# Fitting a helical minibinder to a lipocalin-family protein

The starting design is an 80-residue helical minibinder, rich in acidic residues. It has no confident pose on its target, a lipocalin/cytosolic fatty-acid binding domain-containing protein from Polypedilum vanderplanki. Every structure and outcome here comes from prediction, and no binding has been measured.

Target sequence: MEKFCNKQYKQISRDEFYDEYLKGLGYNYLIRKIATNLFITSKLSKINDEEFKIETSTLLSSQALTFKIGKEIENFTIEGRKVKSTFTIDDNKLIEKQIEGDKKVTIVRKFHDSELIIDLSVNGITTRLKNILIK

Starting binder sequence: EEEEEERRKFIFRVAKQFLLEYIEEILEMIEEDGDEEEDIDEIYDGLDEFFKIFARNHPDDAERLENEVYEEFYERLRSR

The two are predicted to dock like this:
């Protein structure tokens, strides 16, 4: 995981299920329309031996979260949801499990040398976001 | 300072443009499907949700954006 730190990845595409995923999160038409037009830049950093930081930004908003692997933490997502997040690592995958009331969201960030593939899941709906290395 | 101000102006303009485009799309759907009150309620709900998110990220500009967008929304409702 460390070899993927301090690199910026910019979202370039989303699959056909992205709107349905956003509906599953409970977002109205306006928020889904805006989200579909705003692409996210992501960066993972290692802060110290125990902590990582994930930074995300769009044209209109940004968010950063410092976390320890396996430790639940409160998170305020870039799209404005208050959740409890737990991160685990499986090889080149950073797996985030979010709990928001009775909703459970899974985010799998699969890091590669020149791309980042993000799979987002809620209520049995999975959408895939493709990102490329820009720095 | 001028660079930060210009960035704030740009973000404000982009956000306003997105919201006005959203309003136009809903109003066009009302024209096609007839005059339905629940479609207007969806516009209000969407705007309220957006302004909560925007205010978290841009607290100094949120009230002005909200006022300008609702003013234009009300004008478009009156002209229907």
């Amino acid at each position: 995981m460390e070899k993927f730190c301090n690199k910026q990845y910019k979202q370039i595409s989303r699959d056909e299920f992205y709107d349905e995923y956003l509906k599953g999160l409970g977002y109205n038409y306006l928020i889904r329309k805006i989200a579909t037009n705003l692409f996210i830049t992501s960066k993972l950093s290692k802060i110290n031996d125990e902590e990582f930081k994930i930074e995300t930004s769009t044209l209109l908003s940004s968010q950063a979260l410092t976390f320890k692997i396996g430790k639940e933490i409160e998170n305020f997502t870039i799209e404005g949801r208050k959740v409890k997040s737990t991160f685990t690592i499986d090889d080149n995958k950073l797996i985030e499990k979010q709990i928001e009331g009775d909703k459970k969201v899974t985010i799998v960030r699969k890091f590669h040398d020149s791309e980042l593939i993000i799979d987002l899941s809620v209520n049995g709906i999975t959408t895939r976001l493709k990102n490329i290395l820009i720095k | 300072e001028e660079e930060e101000e210009e960035r704030r102006k740009f973000i404000f303009r982009v956000a306003k443009q997105f919201l006005l485009e959203y309003i136009e799309e809903i109003l066009e759907m009302i024209e096609e499907d007839g005059d339905e009150e629940e479609d207007i309620d969806e516009i209000y709900d969407g705007l309220d949700e957006f302004f909560k998110i925007f205010a978290r990220n841009h607290p100094d500009d949120a009230e002005r954006l909200e006022n300008e967008v609702y003013e234009e929304f009300y004008e478009r409702l009156r002209s229907r």

Each variant is built on the best design so far, called the current lead, and compared with it. Edits always refer to the binder.

## The faces of helices 1 and 2

The first variant combines Y22H in helix 1 with L47R, E49M and R56A in helix 2. Without a reliable pose, none of the old residues has a known partner. Predicted binding strength seems lower than for the current lead. The variant has no settled position either, so contacts cannot explain the drop.

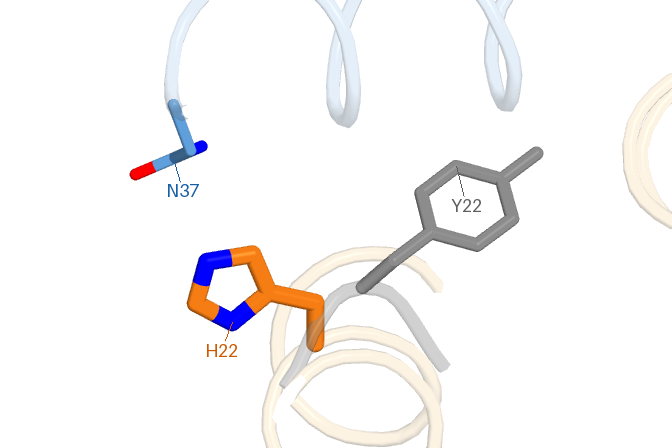
Y22H near target Asn37, with the old binder laid onto the new pose, the old side chain in gray, the new one in orange and target residues in blue. In every panel, a dashed line is a polar contact in that particular model; some don't hold up in repeat predictions, and the text doesn't count them.

F18Y and F50L alter a phenylalanine on each helix, adding a hydroxyl to one and trading the other's ring for a branched chain. The computed effect is reduced engagement with the target, and the placement remains uncertain.

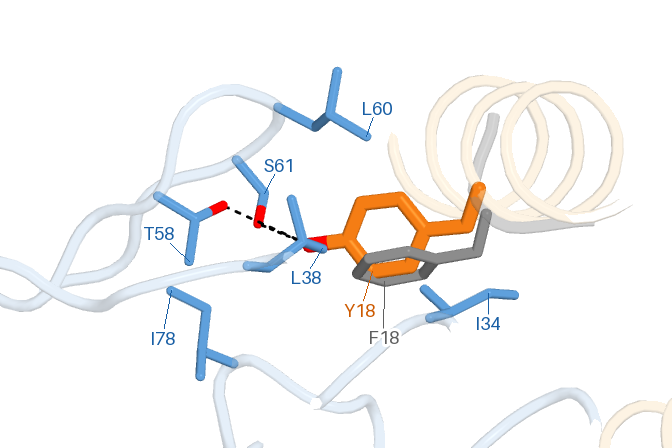
F18Y with target Ile34, Leu38, Leu60 and their neighbors, the old binder laid onto the new pose.

Next, I11V and L19M adjust two hydrophobic residues in helix 1, while E49K and R56E reverse two charges in helix 2. Introducing them lowers the predicted affinity. The model still cannot place the binder, so the loss cannot be traced to any charge pairing.

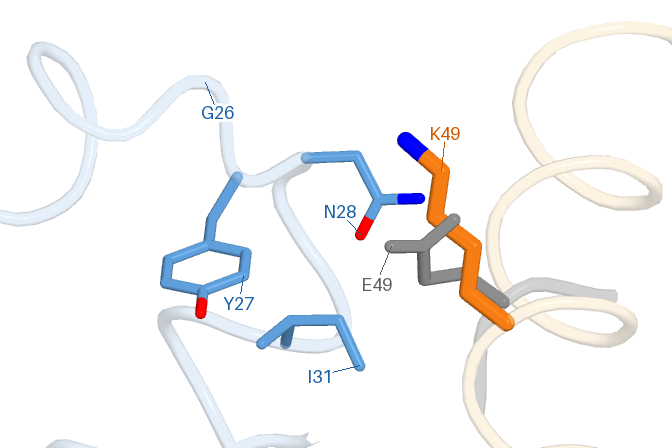
E49K beside target Gly26, Tyr27, Asn28 and Ile31.

L47V and R56N shorten two side chains in helix 2, and the second also removes a positive charge. Going by the model, this variant probably binds less strongly. No dependable interface emerges.

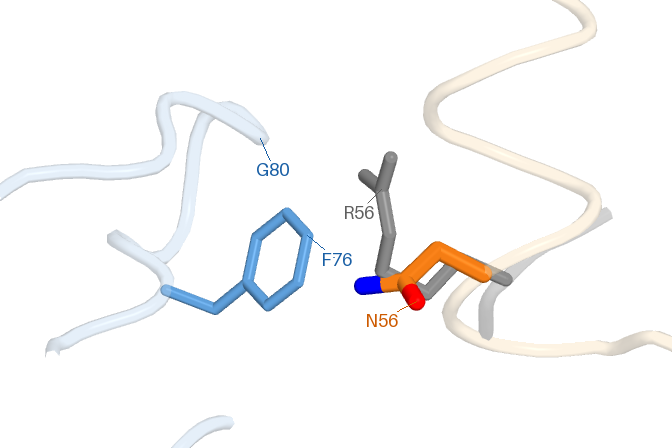
R56N near target Phe76 and Gly80.

L19N and F50P replace two large hydrophobic residues with a polar amide and a proline. Predicted binding goes down, again without a trustworthy pose. Proline lacks the backbone NH that a helix uses for hydrogen bonding, which may contribute.

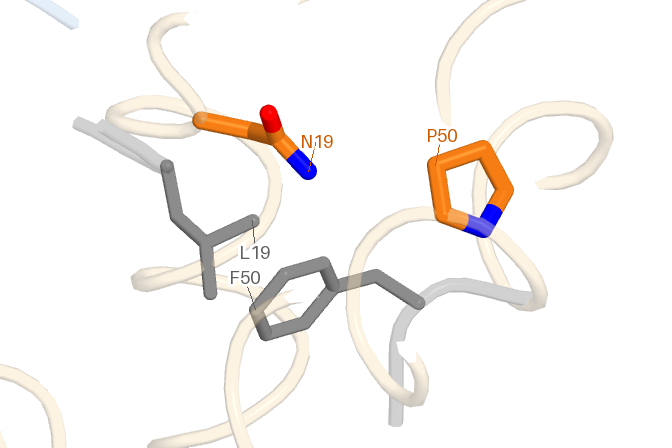
F50P and L19N with the old binder laid onto the new pose and no target residue close enough to draw.

Y22H returns, now with I26A one turn along helix 1, so both side chains shrink. Modelled binding strength seems lower than for the current lead. The pose is unresolved, and since histidine has only been tried alongside other edits, it cannot take the blame alone.

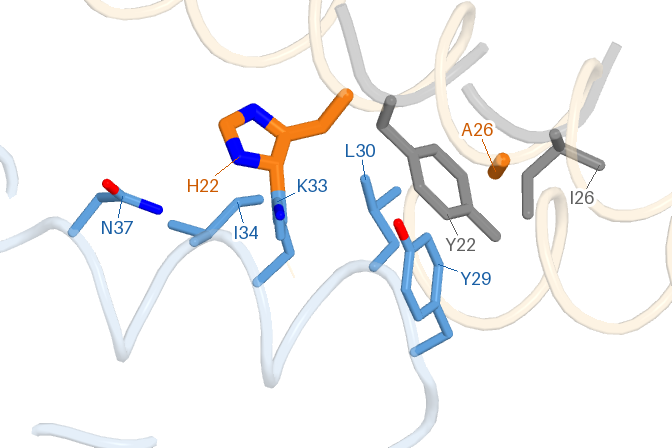
Y22H and I26A with target Tyr29, Leu30, Lys33, Ile34 and Asn37.

F10M, A15V, F18M and Y22W rearrange the bulk along helix 1, with two rings becoming flexible methionines and two other residues growing. Computed engagement is comparable to the current lead's. The binder still has no clear place to sit, and the starting design is kept.

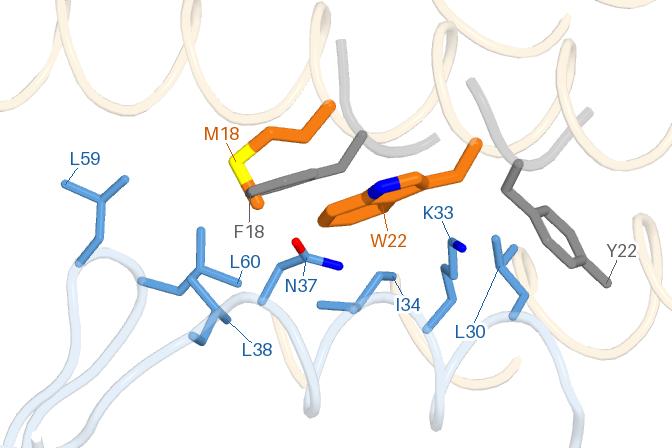
Y22W and F18M with target residues including Leu30, Ile34, Leu38 and Leu60.

V14L enlarges a hydrophobic residue in helix 1, and Y22N swaps a ring for a small amide. Introducing the pair keeps predicted affinity about where it was, and the lead stands. A tie between two unplaced designs says little about what either position prefers.

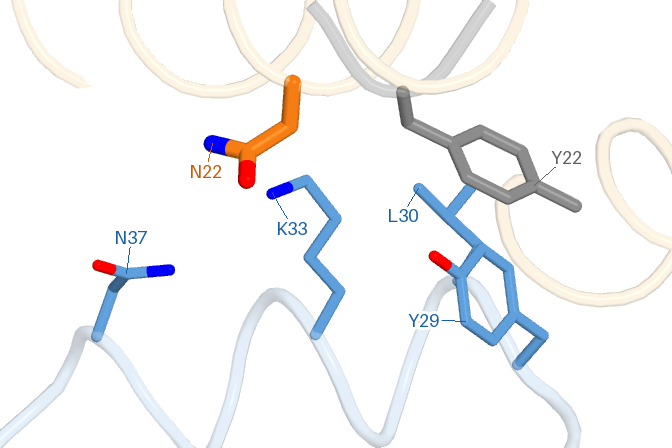
Y22N near target Tyr29, Leu30, Lys33 and Asn37.

## The middle of helix 2

F50M and I53Y remove a ring from one turn of helix 2 and add one to the next. This variant is expected to bind less strongly. Its position is too uncertain to offer a reason.

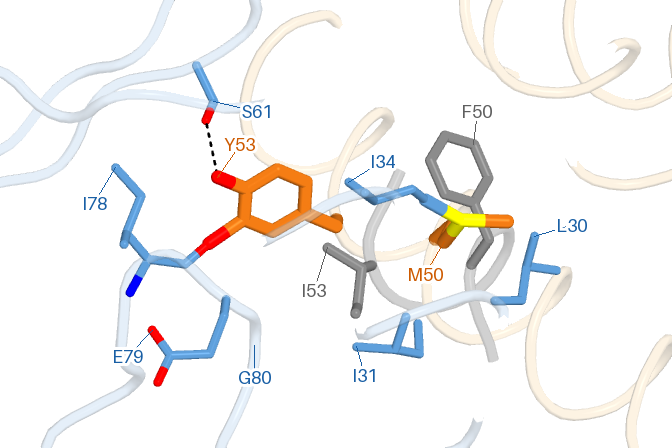
F50M and I53Y with target residues including Ile31, Ile34, Ile78 and Glu79.

G46L gives the binder's Gly46 a hydrophobic side chain, while F50E replaces a ring with a negative charge. Predicted binding goes down, and there is no credible pose. Every variant so far that replaces Phe50 has fared worse, though each has carried another edit too.

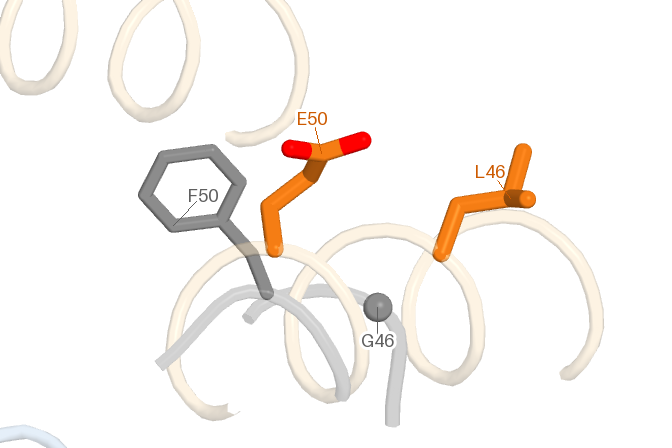
F50E and G46L with the old binder laid onto the new pose and no target residue within drawing range.

G46Q and E49S put a long amide in place of that glycine and a small hydroxyl in place of a nearby glutamate. Neither old residue has an assignable contact. Predicted binding strength seems far higher than for the current lead, and both edits carry forward.

The binder now has a confident pose. Its Gln46 rests against target Asn28 and Leu30 and hydrogen bonds to the backbone of target Tyr29 and Leu30, where a loop runs into a helix. Its Ser49 hydrogen bonds to target Asn28. Backbone groups at the start of a helix often lack partners, so a glutamine that reaches them plausibly fixes the binder's position. The two edits arrive together and share the credit.

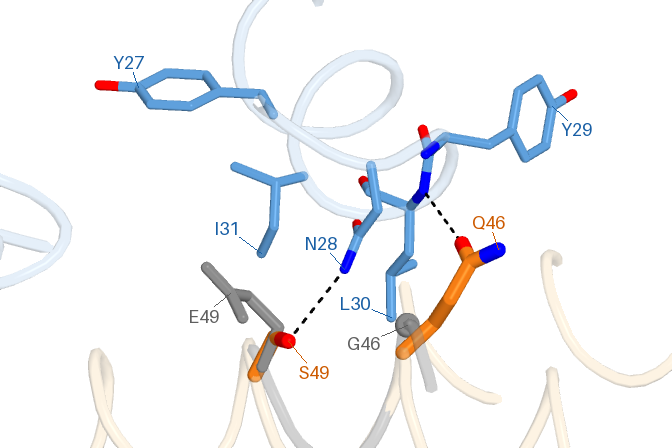
G46Q and E49S with the target stretch from Tyr27 to Ile31.

## The contacts at target Leu59, Tyr29 and Leu30

F10L and F73L each turn a phenylalanine into leucine. The binder's Phe10 lies against target Leu59, while Phe73 in helix 3 has no lasting contact with the target. Computed engagement improves, and this variant becomes the current lead.

Leu10 meets the same Leu59, and Leu73 still has no regular target partner, so the contacts do not explain the gain. Leucine may fit more comfortably against Leu59, or either edit may help the binder's own helices pack.

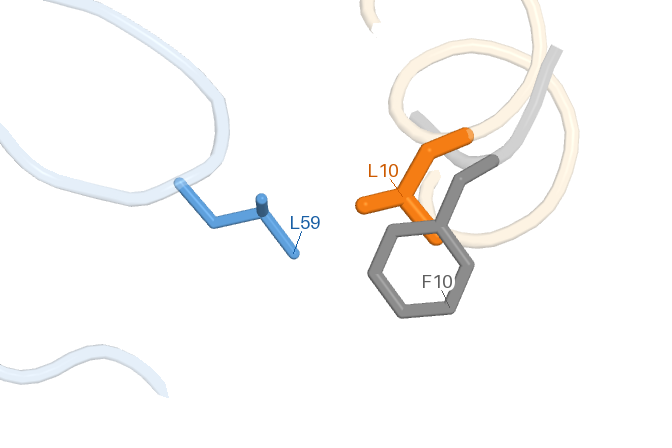
F10L beside target Leu59.

I26G and Q46G strip two side chains from the binder. Ile26 has no steady partner on the target, whereas Gln46 holds the segment from target Asn28 to Leu30. Introducing the two glycines sharply lowers predicted affinity.

Gly46 only grazes target Leu30, and the glutamine's hydrogen bonds are gone. The binder's Glu25 also stops packing against target Tyr29. This supports an anchoring role for Gln46, although Gly26, which gains no contact, could add to the loss by loosening helix 1.

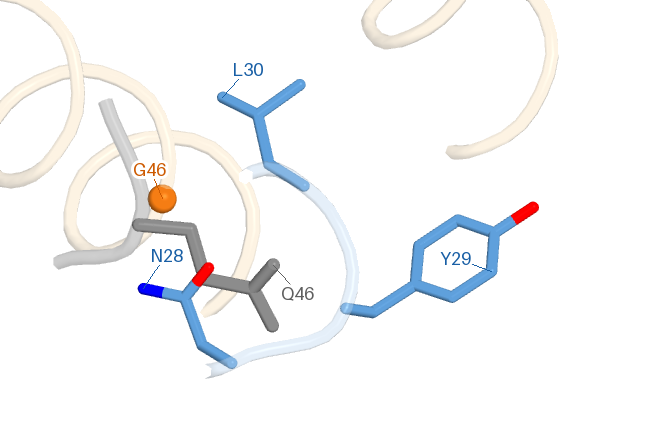
Q46G with target Asn28, Tyr29 and Leu30.

E21D, Y22F, E31D and I40L are four conservative edits. Of the old residues, only Tyr22 consistently touches the target, lying against its Tyr29 and Leu30. The model suggests that this variant binds more strongly, and all four edits join the current lead.

Phe22 keeps both partners, and Asp21 just brushes target Lys33. The binder's Asp31 and Leu40 make no sustained target contact. A ring without a hydroxyl may suit this nonpolar spot, and the aspartate may feel some attraction to the lysine, but no variant separates these effects.

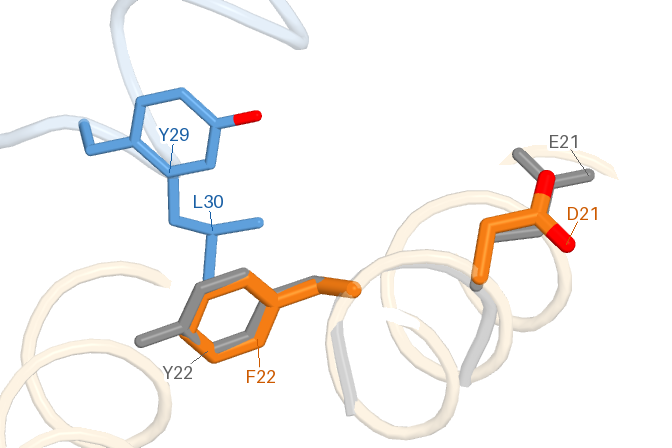
Y22F and E21D with target Tyr29 and Leu30.

## The N-terminus and helix 3

E2S removes a negative charge near the binder's N-terminus, and N67R adds a positive one in helix 3. Neither old residue has a steady target contact. Predicted binding stays put, and the lead is unchanged. The new residues find no partners either, which probably explains why the shift in charge matters so little.

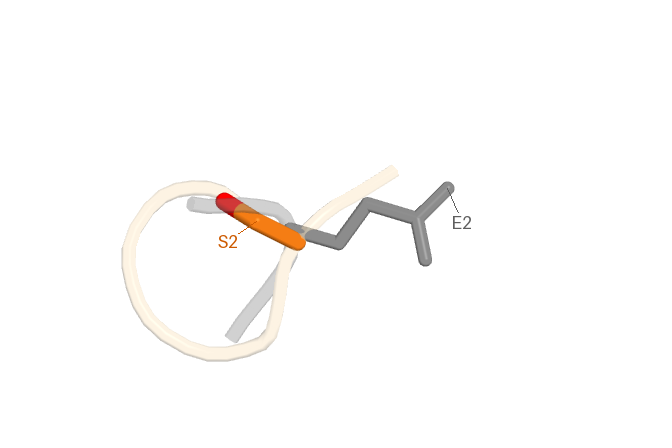
E2S, with no target residue near enough to be shown.

## The hydrophobic patch and its rim

L19A, F22T, L47V and F50Y change both interface helices at once. The binder's Leu19 sits against target Leu30, Phe22 covers Tyr29 and Leu30, Leu47 skims Leu30, and Phe50 meets Ile31, Ile34 and Leu60. Modelled binding strength seems far lower than for the current lead.

Ala19 leaves Leu30 and only just reaches target Ile34. Thr22 retains both partners and adds target Lys33, while Val47 packs against Leu30. Tyr50 keeps Ile31 and Ile34 but trades Leu60 for Leu30.

Elsewhere, the binder's Ala15 gains packing with target Leu60, and its Ile26 and Met29 with target Tyr29. However, Ser49 loses its hydrogen bond to target Asn28, and the packing of Glu25 on target Tyr29 and of Ile53 on target Glu79 disappears. The binder appears to shift as its large hydrophobic side chains are trimmed, and the new contacts do not seem to compensate.

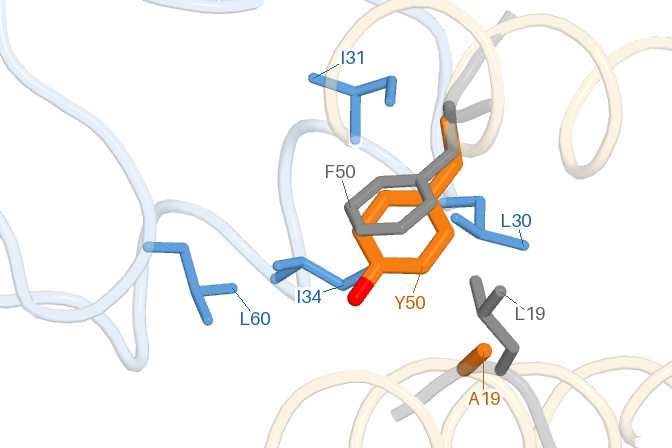
F50Y and L19A with target Leu30, Ile31, Ile34 and Leu60.

F18W and F22W enlarge two rings on helix 1. The binder's Phe18 nestles among target Ile34, Asn37, Leu38 and Leu60, and Phe22 lies on Tyr29 and Leu30. Computed engagement is greatly reduced.

Both tryptophans keep those partners, and the binder's Arg7 gains a hydrogen bond to the backbone of target Leu59. Yet its Ile11, Glu25 and Phe50 lose their packing against target Leu59, Tyr29 and Leu60, respectively. One or both larger rings probably prop the surfaces apart. Trp22 appeared earlier in a neutral variant, but there was then no defined fit to disturb.

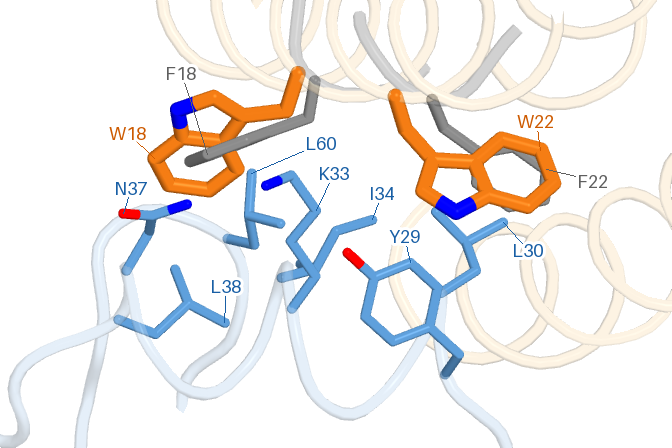
F18W and F22W with target residues including Tyr29, Leu30, Ile34, Leu38 and Leu60.

I11V, A15L, E25K and N57E reach across the site. The binder's Ile11 packs against target Leu59, and Ala15 lightly touches Leu60. Its Glu25 packs and hydrogen bonds with target Tyr29 and forms a salt bridge with Lys33. Its Asn57 rests on target Ser61 and hydrogen bonds to the backbone of Ser62. Introducing these edits lowers predicted affinity by a wide margin.

The model can no longer place the binder with confidence. Lys25 would put a positive charge beside target Lys33, Glu57 lacks asparagine's side-chain hydrogen bond donor, and Leu15 may crowd target Leu60. Any of these could contribute, as could the shorter Val11.

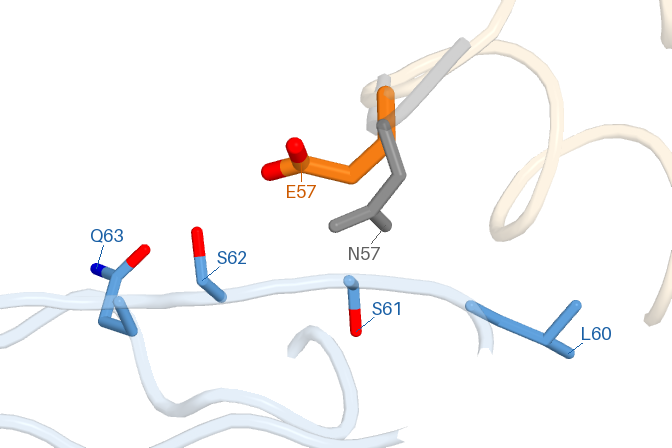
N57E with target Leu60, Ser61, Ser62 and Gln63.

## What this target wants

The best design overall carries G46Q, E49S, F10L, F73L, E21D, Y22F, E31D and I40L. It has a confident modelled interface and is predicted to bind far better than the start.

Final binder sequence: EEEEEERRKLIFRVAKQFLLDFIEEILEMIDEDGDEEEDLDEIYDQLDSFFKIFARNHPDDAERLENEVYEELYERLRSR

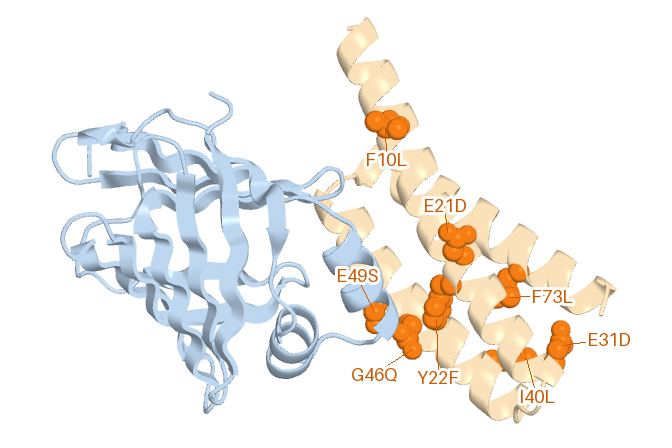
The final complex, with the target in pale blue, the binder in pale orange and side chains that differ from the start as orange spheres.

The predictions favor a hydrophobic center built from two binder helices. Phe18 and Phe50 converge on target Ile34 and Leu60, while Leu19 and Phe22 cover target Leu30. Aliphatic side chains at binder positions 10, 11 and 14 gather around target Leu59, and Ile53 reaches target Ile31, Ile78 and Glu79.

Around that center, they favor well-placed polar groups. The clearest case is the binder's Gln46 and Ser49, which hold the target segment from Asn28 to Leu30. An acidic residue at binder position 25 suits target Tyr29 and Lys33. On the other side, the binder's Asn57 and His58 hydrogen bond to the backbone of target Ser62 and Leu60, respectively, and its Arg56 rests on target Gly80.

The predictions argue against glycine at binder position 46, paired tryptophans at 18 and 22, shrinking 19 and 22 together, replacing Phe50, and putting a positive charge at 25 or a negative one at 57. Each was tested only in combination, so the firmest guidance is to keep phenylalanine-sized rings on the hydrophobic patch and preserve the hydrogen bonds along its rim.